A nanobody against a bacterial DUF2513 domain-containing protein

A protein surface that mixes hydrocarbon with charge poses a double problem: a binder has to cover the nonpolar groups while leaving the charged ones either a partner or access to water. The site studied here, on a bacterial DUF2513 domain-containing protein, was of this kind, with phenylalanine, valine and leucine lying among lysines and glutamates in helical segments and a connecting loop.

The target had this sequence: MRIDLEYIAKILDVFLESEKAHVELPELEENGIALKGEPGFFDEKLVFHMQIAIDNELIGTKSGLARNIKEIGMHQSIDGMGSIISIPIRLTQKGHDFACALNNKEVLQKLKTEFKDAPFKVIFEGGQKLIEHFMKKKLDEILE

The starting binder, a nanobody, had this one: EVQLVESGGGLVQAGGSLRLSCVASGITSDDGFDAWYRQPPGNERDWVATILDDEIYYADSVKGRFTVSRDNAKNTLYLQMNSLEPEDTATYYCWDLDKFIWGQGTLVTVSS

Here is the predicted structure of the unmutated complex.
């Protein structure tokens, strides 16, 4: 499965739009992100993208970085069925920065087209540079 | 108003080396994000390498054979290509994120 930047942007946006310091997994579903695919099993797209977010230190708990999907409340029983435990989770600073970059539609489209097949670190840093570029360009227009 | 000009392409035997240059013409602002891409004949453009501030990333297909460097005094990005293979035959493009522009490309042909 390849990273879907629009899908991960939608996940991260739930945290940006929340007025709470922390989010819990049911809030993703309230915002149109399926938690389960087949009855009783986690959605595979969600599992993949949450693992990517964890691997890249985008999501944390109250006490620090999340290390696995179990720490964010995604538990699998022995029979493979998924259960959700309501655990407070948050964006890290890195997660917030990436979420803000992806929330800019021009940045998102540039990342999807110009950074196709690039490693995640290149995509992340590309997003930060794109935001900086657009901010500099807007500032120059305002001052002139 | 700013243009990127690639050079250094040509015909080379397999196992040979080439050094590509990408020169920014006009007044430029310094940035830390430049890349090389290549387009094999009849195929889509593929990512080759990115320099991001002082960090350099390579596609797996070129890792260990290609080296990116930059000369900020000359506004020049380089791609040193060693141990060239026929599969490296492509038009090579540089890309400048700050200006959102591509160069015109330079053709590299690797004969077997």

Residues are numbered sequentially along each chain, not by an antibody convention. All structures and outcomes were predictions about the interface, and none was checked by experiment. Each variant made one swap in the baseline, the best design up to that point, and was compared with it.

Swapping Leu97 to Pro, in the binder's CDR3 loop, was predicted to be deleterious. The leucine had rested against the target's Phe115, Lys129 and Leu130, whereas the proline variant could not be placed reliably on the target. Proline has a shorter reach and restricts the backbone, so it may have both removed packing and distorted the loop.

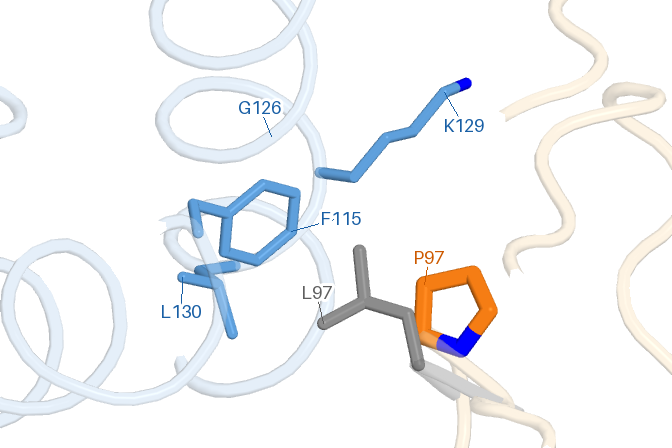
Leu97 to Pro, with the old side chain in gray, the new one in orange, and target residues Phe115, Gly126, Lys129 and Leu130 in blue. Dashes in these pictures mark polar contacts in a single prediction; a bond that most other predictions lack is treated as absent in the text.

Further along CDR3, Phe100 to Leu was predicted to be neutral and was not kept. The ring had touched Lys110, Leu130 and His133 of the target, and leucine retained the contacts with Leu130 and His133. A smaller aliphatic group apparently supplied most of the useful packing.

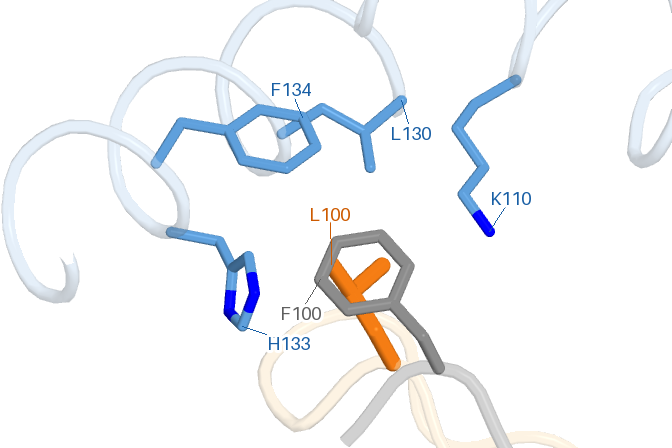
Phe100 to Leu, shown with target residues Lys110, Leu130, His133 and Phe134.

Trp95 to Tyr, also in CDR3, was about level with the baseline by the score. Tryptophan had lain against the target's Glu114 and Phe115, while tyrosine formed a hydrogen bond to Glu114 instead. The polar contact may have compensated for the lost ring surface, but with no net gain Trp95 stayed.

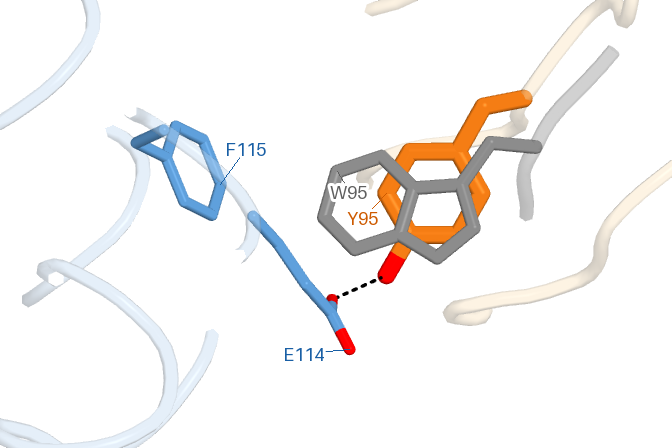
Trp95 to Tyr, beside the target's Glu114 and Phe115.

For Phe33 to Trp, in CDR1, the predicted effect was negative. Phenylalanine had occupied a central position, against target residues Phe115, Val122, Glu125, Gly126 and Lys129. No dependable binding arrangement emerged with tryptophan. A glycine leaves a shallow hollow on a helix face, and the double ring was perhaps too large for the one at Gly126.

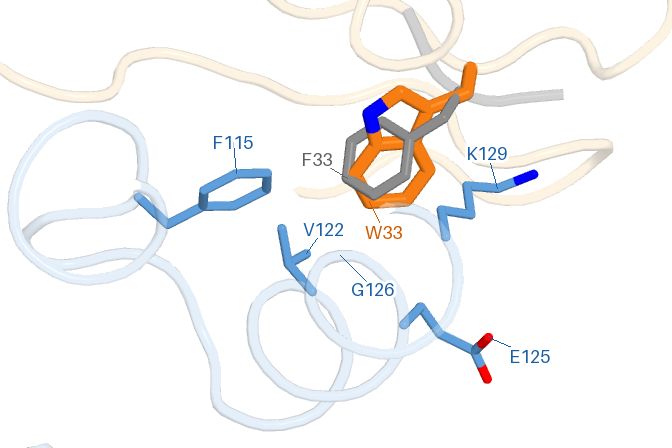
Phe33 to Trp, among target residues Phe115, Val122, Glu125, Gly126 and Lys129.

The CDR3 swap Phe100 to Tyr was predicted to be beneficial, and this variant became the baseline. Tyrosine preserved the packing on the target's Leu130 and His133, reached Phe134, and turned a simple contact with Lys110 into a hydrogen bond. Nearby, the binder's Asp98 gained contact with target Lys129, while its Leu97 lost contact with Phe115. The advantage probably came from a side chain that could serve both a nonpolar patch and the lysine at its edge.

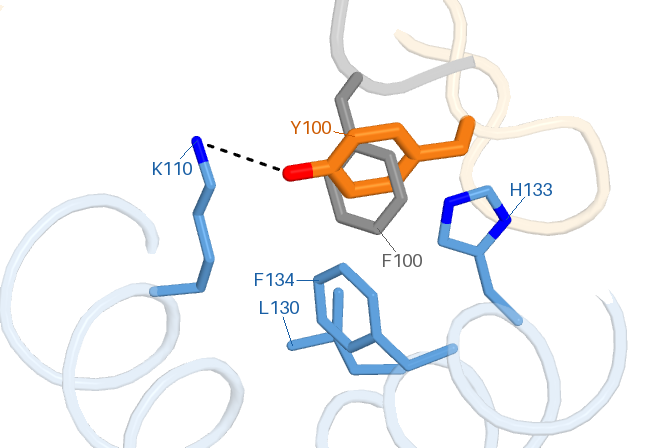
Phe100 to Tyr, with Lys110, Leu130, His133 and Phe134 of the target.

In CDR2, Tyr57 to Phe proved superior by the score and was carried forward alongside Tyr100. Both rings lay on the target's Pro119, Lys121 and Val122, and the only other change was a lost contact between the binder's Trp47 and target Asp117. The contacts therefore did not explain the gain. Possibly the hydroxyl had been partly shielded from water without finding a partner.

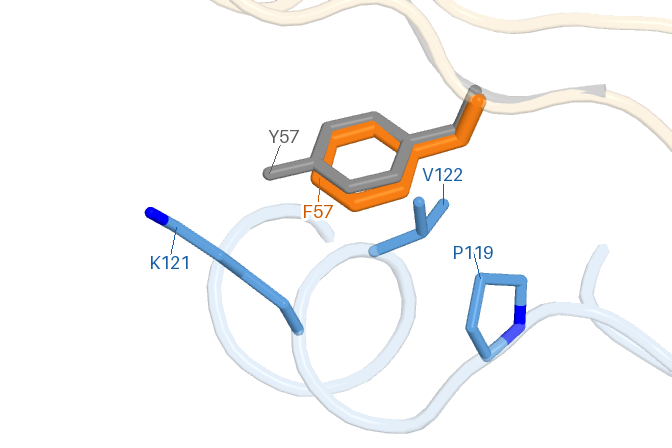
Tyr57 to Phe, next to target residues Pro119, Lys121 and Val122.

Phe33 to Met, in CDR1, had a positive predicted effect and joined Phe57 and Tyr100 in the baseline. Methionine gave up the target's Phe115 but still met Val122, Glu125, Gly126 and Lys129. The CDR3 contacts shifted as well: Leu97 regained target Phe115 and left Gly126 and Leu130, while Trp95 picked up Leu130. Taken with the tryptophan result, this suggested that a slim, flexible side chain fitted the helix face better than a rigid ring and let its neighbors settle.

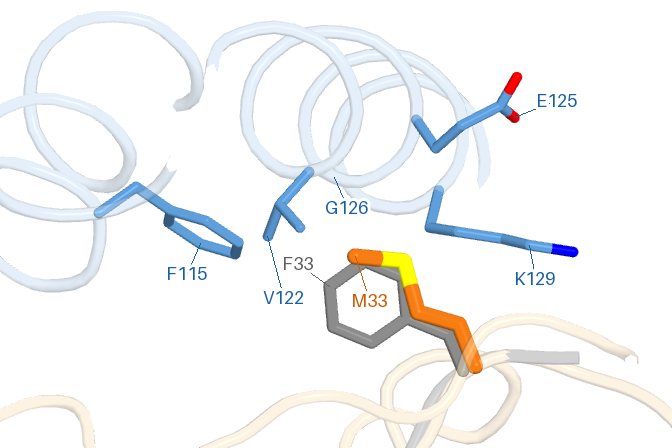
Phe33 to Met, shown with the target's Phe115, Val122, Glu125, Gly126 and Lys129.

The variant carrying Thr50 to Lys, in CDR2, was far inferior by the score. Threonine had sat against the target's Val122, and with lysine the model found no convincing complex. A long, charged side chain probably lacked both room and solvation beside this nonpolar residue.

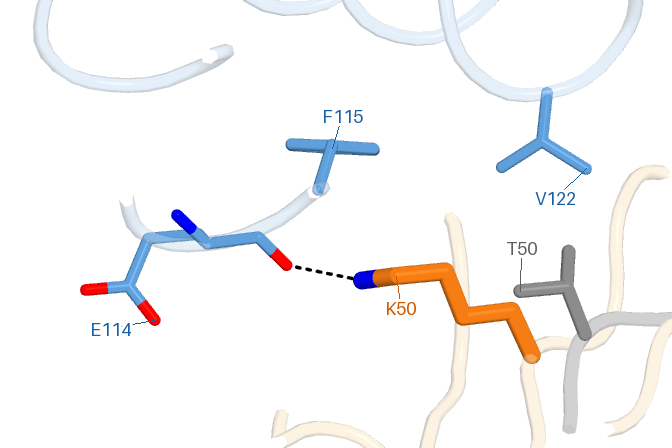
Thr50 to Lys, with target residues Glu114, Phe115 and Val122.

Changing Phe57 to Leu in CDR2 was predicted to be strongly deleterious. The ring had covered Pro119, Lys121 and Val122 on the target, and without it the binder's placement became uncertain. Hydrophobic character alone seemed insufficient here, perhaps because branched leucine could not reproduce the flat face that a ring presents to proline.

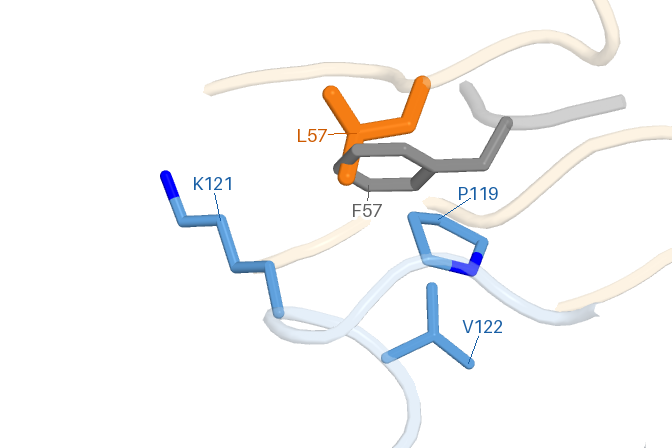
Phe57 to Leu, beside Pro119, Lys121 and Val122 of the target.

Asp53 to Gly, in the same loop, made little difference by the score, and the baseline kept its aspartate. Neither residue made a lasting contact with the target, which was consistent with a side chain that contributed little to recognition.

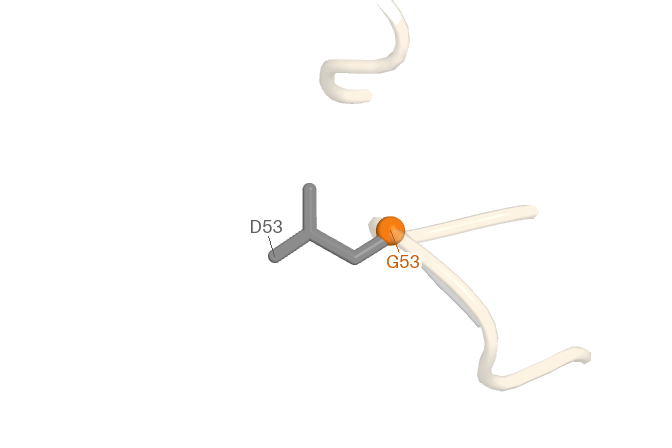
Asp53 to Gly, with no target residue near enough to be drawn.

The predicted effect of Glu55 to Trp, also in CDR2, was strongly negative. Glutamate had formed a salt bridge with the target's Lys121, and the tryptophan variant had no well-defined position on the target. Loss of the charge pair was a plausible cause, although this swap could not separate it from the added bulk.

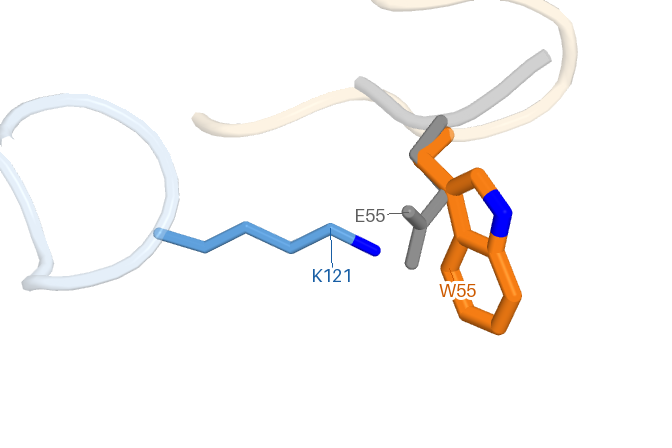
Glu55 to Trp, with the variant laid onto the earlier design's pose and target Lys121 drawn.

In CDR1, Gly32 to His left the design markedly inferior by the score. Glycine had made no persistent contact, and histidine only grazed the target's Lys129. Elsewhere, the binder's Met33 lost target Glu125, its Trp95 lost Leu130, and its framework residue Arg45 lost a salt bridge to Glu114, although its Leu97 gained Gly126 and Leu130. Such scattered changes suggested that glycine supported a loop shape on which the wider fit depended.

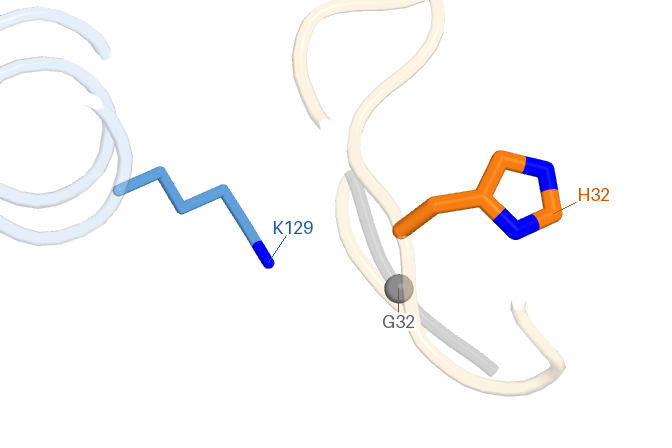
Gly32 to His, shown with the target's Lys129.

Leu97 to Trp, in CDR3, was predicted to be highly deleterious. In this baseline the leucine touched target Phe115 and Lys129, and its replacement yielded no trustworthy model of the complex. Since proline had also fared poorly, the position seemed to call for a moderately sized nonpolar side chain on an unstrained backbone.

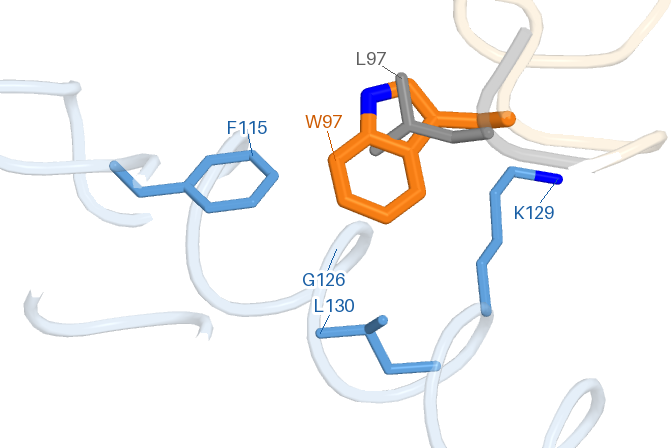
Leu97 to Trp, among target residues Phe115, Gly126, Lys129 and Leu130.

With Phe57 to Asn, in CDR2, the predicted effect was large and negative. The packing on the target's Pro119, Lys121 and Val122 gave way to an uncertain binding arrangement. A short, polar amide was presumably a poor match for proline, valine and the hydrocarbon stem of lysine.

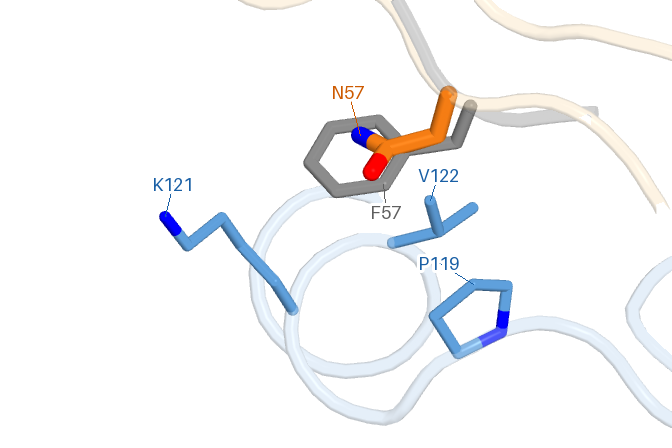
Phe57 to Asn, with the target's Pro119, Lys121 and Val122.

Another CDR2 swap, Leu52 to Tyr, was greatly inferior by the score. Leucine had leaned on target Lys121 and Glu125, whereas tyrosine lay against Glu125 and Lys129 and formed a hydrogen bond to Glu125. Across the interface, the binder's Trp95 lost target Leu130 and its Tyr100 lost Phe134. The larger residue may have nudged the binder out of register, at a cost that the new hydrogen bond did not repay.

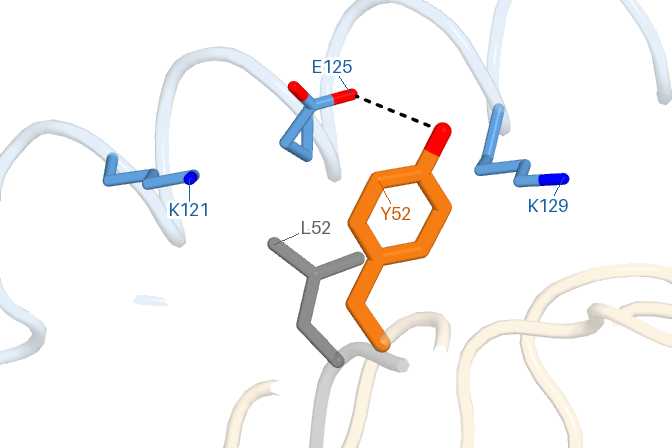
Leu52 to Tyr, next to target residues Lys121, Glu125 and Lys129.

Phe57 to His, in the same loop, was predicted to be severely deleterious. Histidine stayed on the target's Lys121 and Val122 but no longer met Pro119. The salt bridge from binder Arg45 to target Glu114 also disappeared, as did the contacts of binder Trp95 with Leu130 and binder Tyr100 with Phe134. A smaller, more polar ring apparently could not replace the six-carbon ring shared by phenylalanine and tyrosine.

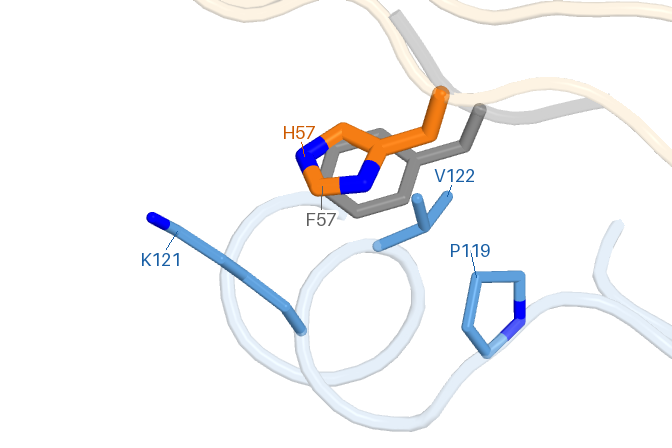
Phe57 to His, shown with target residues Pro119, Lys121 and Val122.

In CDR3, Tyr100 to Asp had a sharply negative predicted effect. Aspartate formed a salt bridge with the target's Lys110 and still touched His133, but it abandoned Leu130 and Phe134. The binder's Leu52 also lost target Lys121, and its Phe57 lost Pro119. Phenylalanine, leucine and tyrosine had all reached Leu130 from this position, so nonpolar coverage probably mattered more than pairing with the lysine's charge.

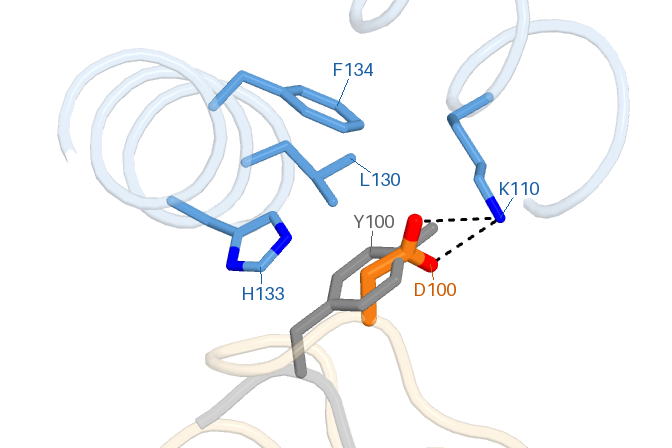
Tyr100 to Asp, beside the target's Lys110, Leu130, His133 and Phe134.

The best design overall combined Phe33 to Met, Tyr57 to Phe and Phe100 to Tyr. It was far superior to the start by the score, although its interface was predicted with only moderate confidence.

Its sequence was: EVQLVESGGGLVQAGGSLRLSCVASGITSDDGMDAWYRQPPGNERDWVATILDDEIFYADSVKGRFTVSRDNAKNTLYLQMNSLEPEDTATYYCWDLDKYIWGQGTLVTVSS

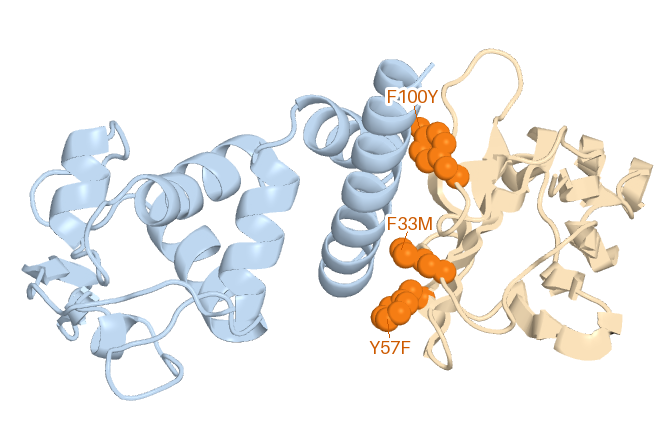
The whole final complex, with the target in pale blue, the binder in pale orange, and the changed side chains Met33, Phe57 and Tyr100 as orange spheres.

The predictions favored a binder that covered this target's nonpolar patches with closely sized side chains. At the center, that meant flexible Met33 over the target helix around Gly126, with Leu97 against target Phe115. On one flank it meant the plain aromatic ring of Phe57 on target Pro119, Lys121 and Val122. On the other it meant Tyr100, which covered target Leu130, His133 and Phe134 while hydrogen bonding to Lys110.

Around these positions, the favored design retained compact Thr50 and Leu52, the loop glycine at 32, and an aromatic residue at 95. Its Glu55, Arg45 and Asp98 paired with the target's Lys121, Glu114 and Lys129, respectively, though of these binder residues only Glu55 was varied. The framework aromatics Tyr37, Trp47 and Trp102 also met the target and were untested.

The predictions disfavored added bulk at binder positions 32, 33, 52 and 97, proline at 97, lysine at 50, tryptophan in place of the acid at 55, and smaller side chains at 57. They also disfavored gaining a hydrogen bond or salt bridge at the expense of the wider packing: a new polar contact came with an improvement only where the side chain kept its nonpolar fit.